How does a protein get a grip on a patch made mostly of loops? The site in question, on an EfeO-type cupredoxin-like domain-containing protein from Lactobacillales, mixes exposed backbone, polar side chains and greasy ones. A binder has to cover the greasy parts while repaying the polar groups for the water they give up.

The target sequence: MNENKQTVNVTVAGGYQPSVIKLKQGVPAEINFKRINDQGCLDVVHSNELGFSEELPVNVTKTVQVPTDQAGEFGFSCGMDMFKGKVEVI

Our starting binder is a nanobody: EVQLQASGGGLVQPGGSLRLSCAASGIIISDYFMSWYRQAPGKQREVVATINLDGEPQYQDSVEGRFTISRDMAKNTVYLQMNSLKPEDTAVYFCNAVDVTETGTNYWGQGTQVTVSS

Residues are numbered sequentially along each chain, without an antibody numbering scheme. All structures and binding outcomes here are computed, not measured. Each round modifies the best design so far, the incumbent, and is judged against it.

## Round 1: Tyr59

Would arginine in place of the binder's Tyr59 be preferred for engaging the target? No, neither version is predicted to bind better. Both side chains, in the CDR2 loop, only graze the target's Met82, and the new charge finds no partner.

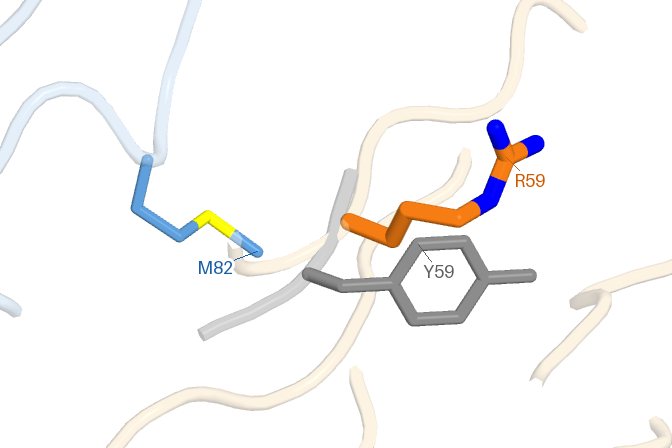
Arginine in place of Tyr59 near target Met82, with the old side chain gray, the new one orange and target residues blue. In every panel, a dashed line is a polar contact in that particular model; the discussion ignores those that don't recur across predictions.

## Round 2: Asp54

What predicted effect does serine in place of Asp54 have on binding? Essentially none. This CDR2 position goes from brushing the target's Ser19 to brushing its Gln17. Elsewhere, the binder's Asn96 and Gly104 lose hydrogen bonds to the target's Gln39 and Asn37, respectively, at no evident cost.

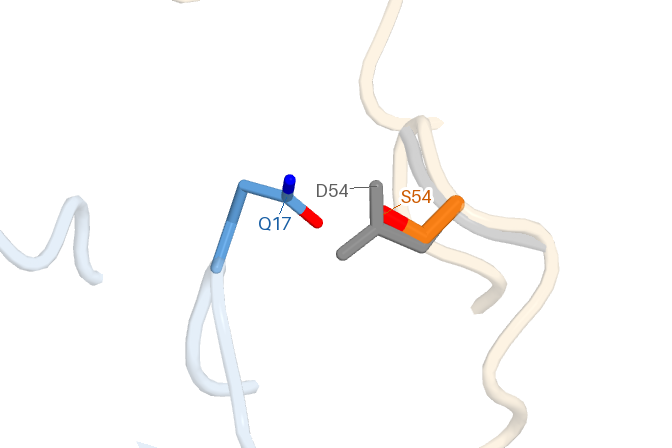
Serine in place of Asp54 near target Gln17, with the old binder laid onto the new pose.

## Round 3: Thr101 and Gly104

How do asparagine in place of Thr101 and leucine in place of Gly104 affect complex formation? They are predicted to leave it about the same. In the incumbent's CDR3, Thr101 skims the target's Ile36, and the backbone of Gly104 hydrogen-bonds to the target's Asn37. The variant cannot be placed reliably, so the tie is weak evidence that these replacements fit.

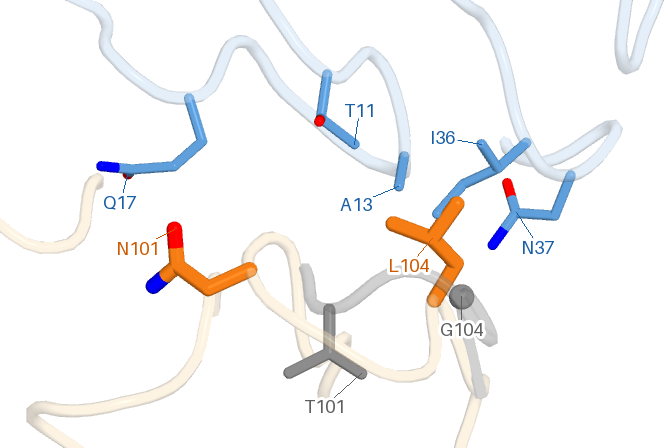
Asparagine in place of Thr101 and leucine in place of Gly104, laid onto the earlier pose near target Ile36 and Asn37.

## Round 4: Gln58 and Asn106

Does a variant with serine in place of Gln58 and glutamate in place of Asn106 outperform the incumbent? No, they are predicted to perform alike. In CDR2, Gln58 lies against the target's Phe83 and Lys84 and hydrogen-bonds to the latter's backbone. The shorter serine instead touches the target's Met82 and bonds to its backbone, perhaps an even trade. In CDR3, glutamate keeps little of Asn106's contact with the target's Gln39.

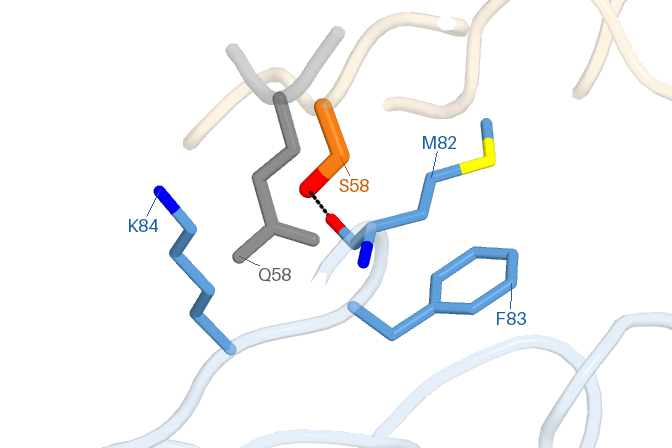
Serine in place of Gln58, with target Met82, Phe83 and Lys84.

## Round 5: Phe33 and Glu102

With tyrosine in place of Phe33 and leucine in place of Glu102, would the binder lose grip? No, its predicted grip stays the same. Phe33, in CDR1, covers the target's loop from Gly14 to Gln17. Tyrosine covers only Gly15 and Tyr16 of that loop but hydrogen-bonds to the Tyr16 backbone. Position 102, in CDR3, hardly reaches the target's Ile36 either way.

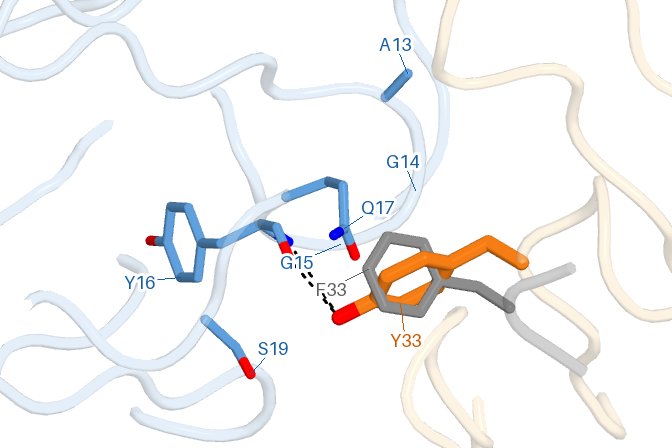
Tyrosine in place of Phe33, beside the target loop from Ala13 to Gln17.

## Round 6: Asn52 and Gln58

Would aspartate in place of both Asn52 and Gln58 be preferred? Yes, this variant is predicted to bind far better, and it becomes the incumbent.

Asn52, in CDR2, only grazes the target's Ser19, whereas Asp52 settles against it and hydrogen-bonds to both its side chain and its backbone. Asp58 keeps the hydrogen bond to the backbone of the target's Lys84 and adds a salt bridge that neutral glutamine cannot make. The binder's Glu56 also meets the target's Val20, and its Tyr59 backbone bonds to Lys84. Both carboxylates find suitable partners, though this round cannot divide the credit.

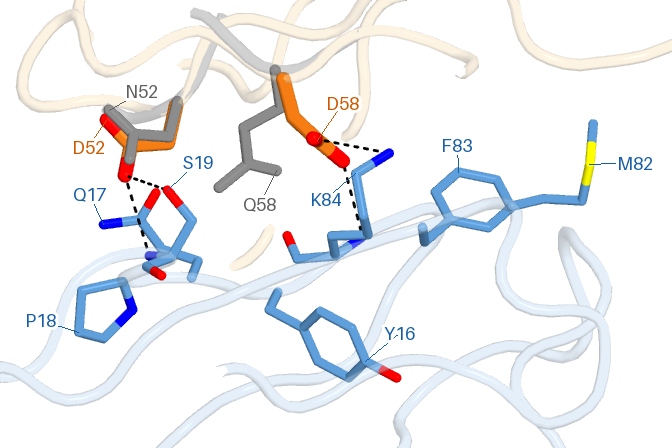
Aspartate in place of Asn52 and Gln58 near target Ser19 and Lys84, with the old binder laid onto the new pose.

## Round 7: Phe33 and Val98

What happens to binding with alanine in place of Phe33 and phenylalanine in place of Val98? A large predicted decline. The incumbent rests Phe33 on the target's Gly14 and Gly15, and Val98, in CDR3, on the target's Ala13. The variant has no trustworthy pose. Alanine may leave a gap, or phenylalanine may crowd the loop; the pair cannot tell us which.

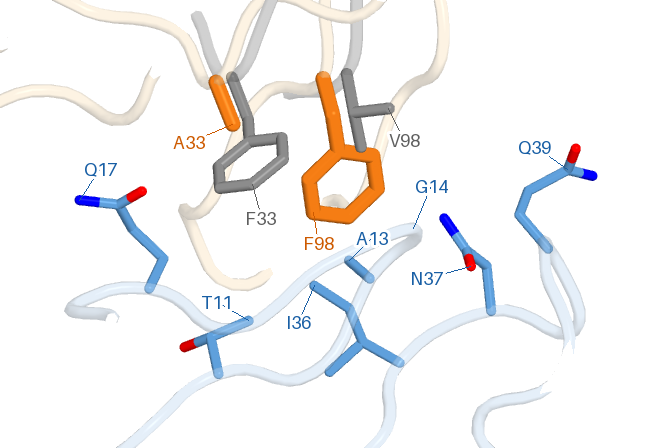
Alanine in place of Phe33 and phenylalanine in place of Val98, near target Ala13 and Gly14.

## Round 8: Thr50

How does leucine in place of Thr50 affect complex formation? It is predicted to disfavor it. Either CDR2 side chain touches the target's Phe83, but with leucine the binder's framework residues Val47 and Gln60 lose the target's Met82. The extra bulk may prop the surfaces apart.

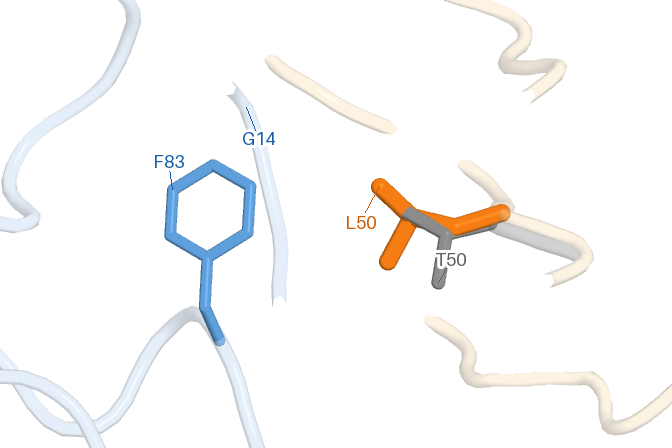
Leucine in place of Thr50, with target Gly14 and Phe83.

## Round 9: Gly104

Does alanine in place of Gly104 outperform the incumbent? No, it is predicted to underperform badly. Glycine's backbone hydrogen-bonds to the target's Asn37, while the alanine variant cannot be positioned with confidence. CDR3 may need a tight approach or a backbone shape that only glycine allows. Leucine here also left the pose uncertain, though it tied with the weaker starting design.

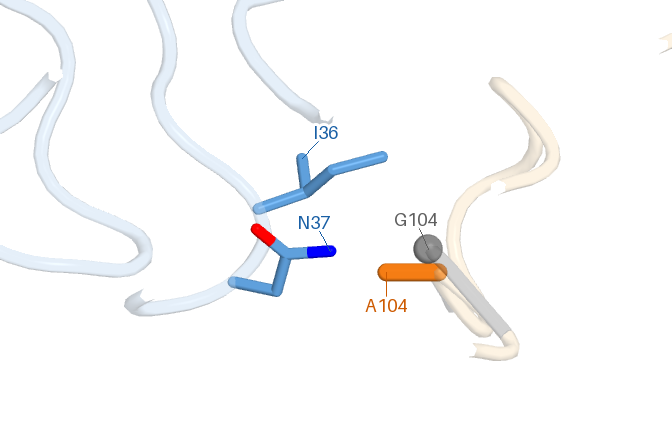
Alanine in place of Gly104, near target Ile36 and Asn37.

## Round 10: Phe33

Would leucine in place of Phe33 loosen the binder's grip? No, the grip is predicted to tighten, and this becomes the incumbent. Leucine touches the target's Gly15 but gives up Gly14. The binder's Thr50 leaves the target's Phe83, while its Asn106 settles against the target's Gln39. The contacts offer no clear explanation, though a medium-sized hydrophobic group may seat more easily than a ring.

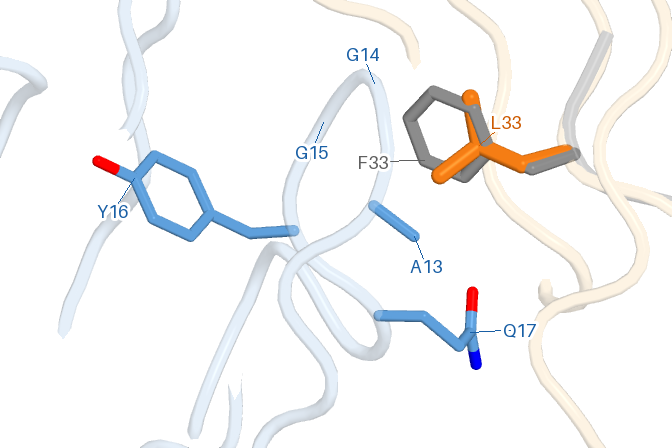
Leucine in place of Phe33, beside the target loop around Gly15.

## Round 11: Asn96

Would glutamine in place of Asn96 be preferred? No, neither is predicted to bind better. The longer CDR3 amide still hydrogen-bonds to the target's Gln39. The binder's Tyr37 and Asn106 lose their bonds to that residue, suggesting some slack in this network.

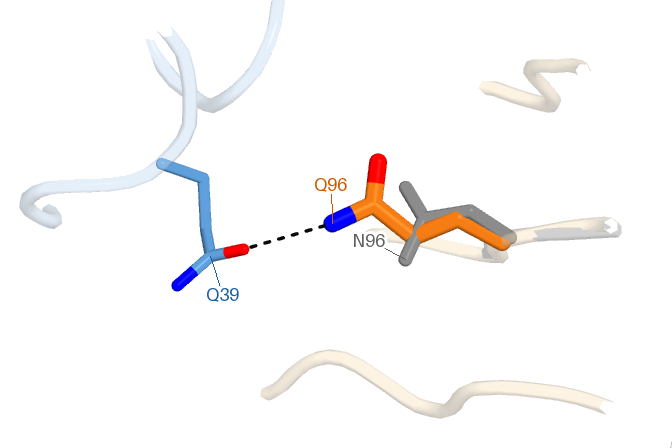
Glutamine in place of Asn96, with target Gln39.

## Round 12: Leu53

What does phenylalanine in place of Leu53 do to binding? It brings a steep predicted decline. Leu53, in CDR2, leans on the target's Gln17 and hydrogen-bonds to it through its own backbone. With phenylalanine, no dependable pose emerges. The rigid ring may be too large for this close fit.

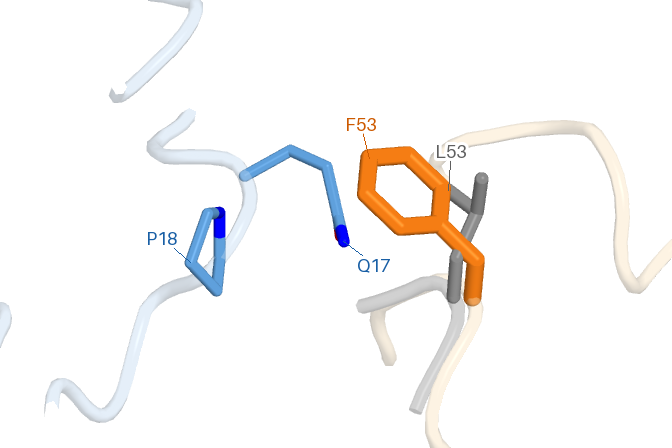
Phenylalanine in place of Leu53, laid onto the earlier pose near target Gln17 and Pro18.

## Round 13: Asp58

How does leucine in place of Asp58 affect complex formation? The complex is predicted to be less favored. Leucine touches the target's Ser19, Lys84 and Gly85, but the salt bridge and hydrogen bond to Lys84 disappear, as does the bond from the binder's Tyr59 backbone. Greasy contact apparently cannot make up for those polar links.

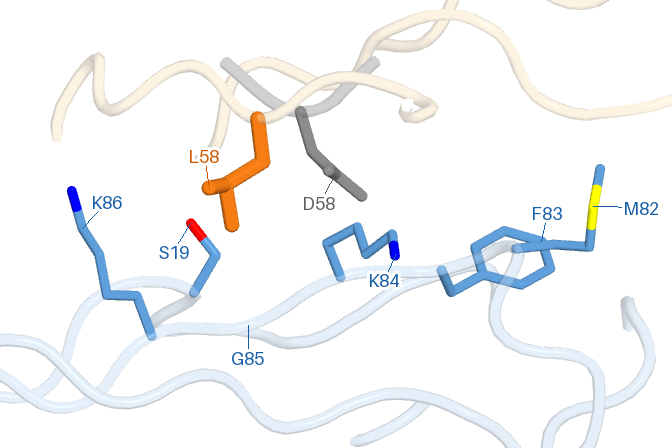
Leucine in place of Asp58, with target Ser19, Lys84 and Gly85.

## Round 14: Asn106

Does valine in place of Asn106 outperform the incumbent? No, their predicted performance is alike. Valine stays against the target's Gln39 but cannot make asparagine's hydrogen bond, so that bond seems dispensable.

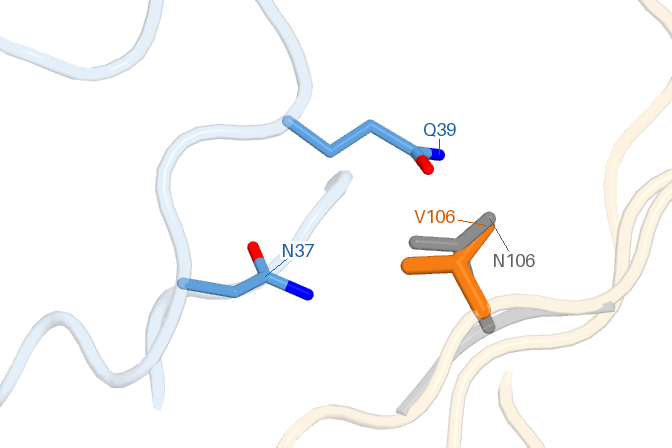
Valine in place of Asn106, with target Asn37 and Gln39.

## Round 15: Asp52

With asparagine back in place of Asp52, would the binder lose grip? Yes, its grip is predicted to loosen. Asparagine still hydrogen-bonds to the target's Ser19 side chain, but loses the Ser19 backbone and turns to the target's Gln17 and Tyr16 backbone. A carboxylate accepts hydrogen bonds through both oxygens, which probably suits Ser19 better. This reversal shows that Asp52 contributes in its own right.

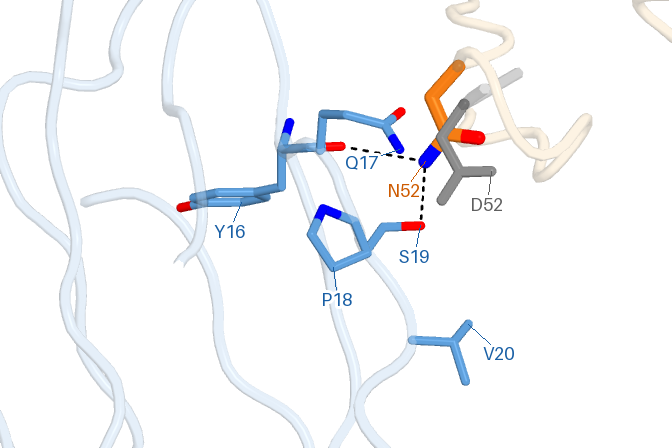
Asparagine in place of Asp52, with target residues Tyr16 to Val20.

## Round 16: Asn106

Would serine in place of Asn106 be preferred? Yes, it is predicted to bind better and takes over as incumbent. Serine keeps the hydrogen bond to the target's Gln39 without pressing against it. Since valine ties without that bond, the benefit may come from combining it with a smaller side chain.

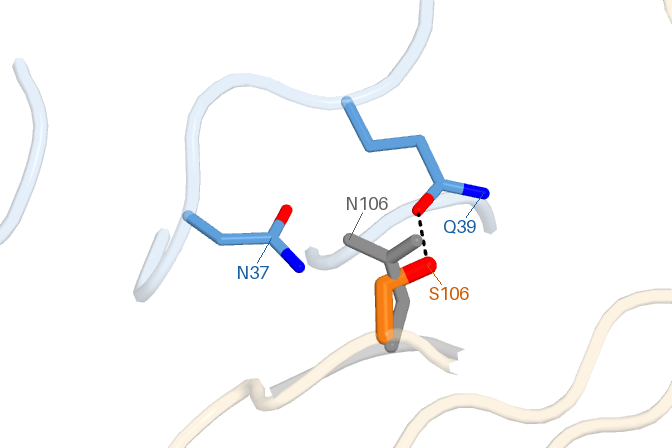
Serine in place of Asn106, with target Asn37 and Gln39.

## Round 17: Asp54 and Gly104

What follows from valine in place of Asp54 and asparagine in place of Gly104? A large drop in predicted binding. Asp54 only skims the target's Gln17 and Pro18, while Gly104 bonds to the target's Asn37. The variant's pose is unresolved. Losing glycine is the likelier cause, given the alanine result, but valine cannot be cleared.

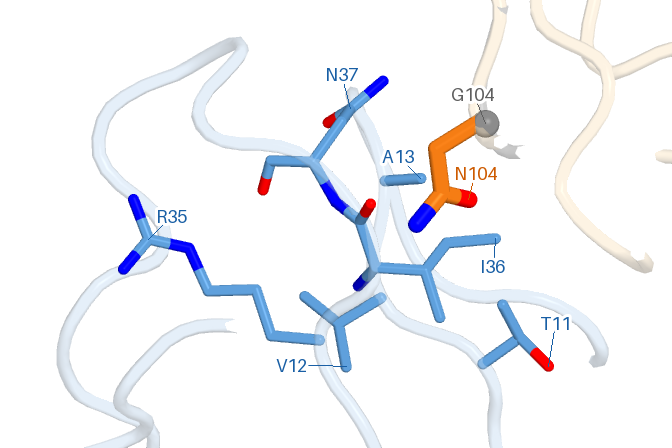
Asparagine in place of Gly104, laid onto the earlier pose near target Ile36 and Asn37.

## Round 18: Glu56

How does aspartate in place of Glu56 affect complex formation? It is predicted to make no real difference, so the incumbent stays. Both CDR2 acids touch the target's Val20, and length seems to matter little.

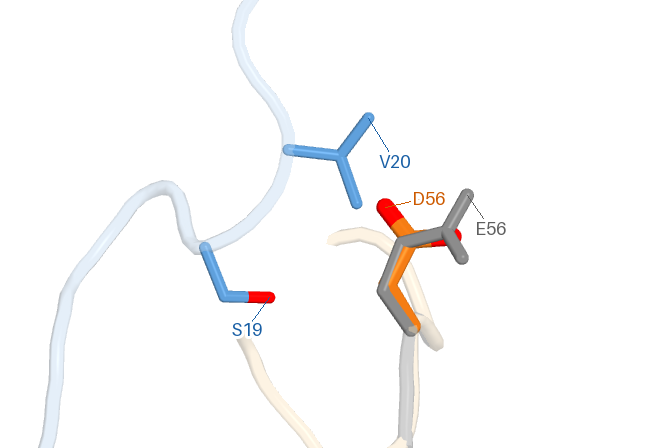
Aspartate in place of Glu56, with target Ser19 and Val20.

## What this target wants

The best design carries Leu33, Asp52, Asp58 and Ser106. It has a confidently modelled interface and is predicted to bind far better than the starting nanobody.

Its sequence: EVQLQASGGGLVQPGGSLRLSCAASGIIISDYLMSWYRQAPGKQREVVATIDLDGEPDYQDSVEGRFTISRDMAKNTVYLQMNSLKPEDTAVYFCNAVDVTETGTSYWGQGTQVTVSS

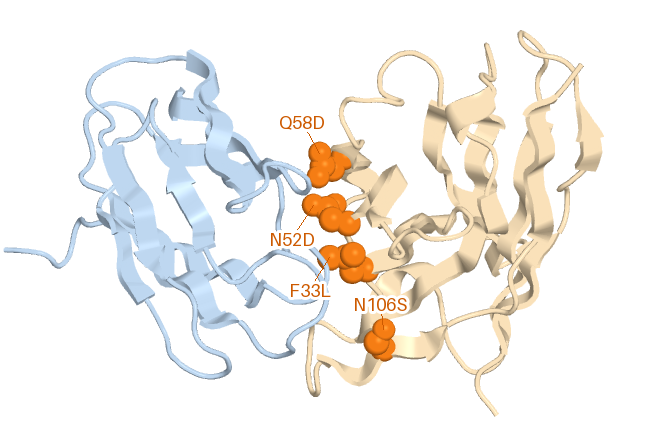
The final complex, with the target pale blue, the binder pale orange and side chains that differ from the start as orange spheres.

The predictions favor carboxylates at binder positions 52 and 58, the first hydrogen-bonding to the target's Ser19 and the second pairing with its Lys84. The binder's Asp61 also forms a salt bridge with that lysine. Along the target's Ala13 to Gln17 loop, they favor moderate hydrophobic groups: the binder's Leu33, Leu53, Val98 and Val100. The target's Gln39 takes hydrogen bonds from the binder's Tyr37, Asn96 and small, polar Ser106, while the binder's Val47 covers the target's Met82 and Phe83.

Above all, the predictions favor keeping the binder's Gly104 beside the target's Asn37, since every variant without it has an uncertain pose. They argue against extra bulk at binder positions 50 and 53, against pairing alanine at 33 with a ring at 98, and against giving up either aspartate at 52 or 58.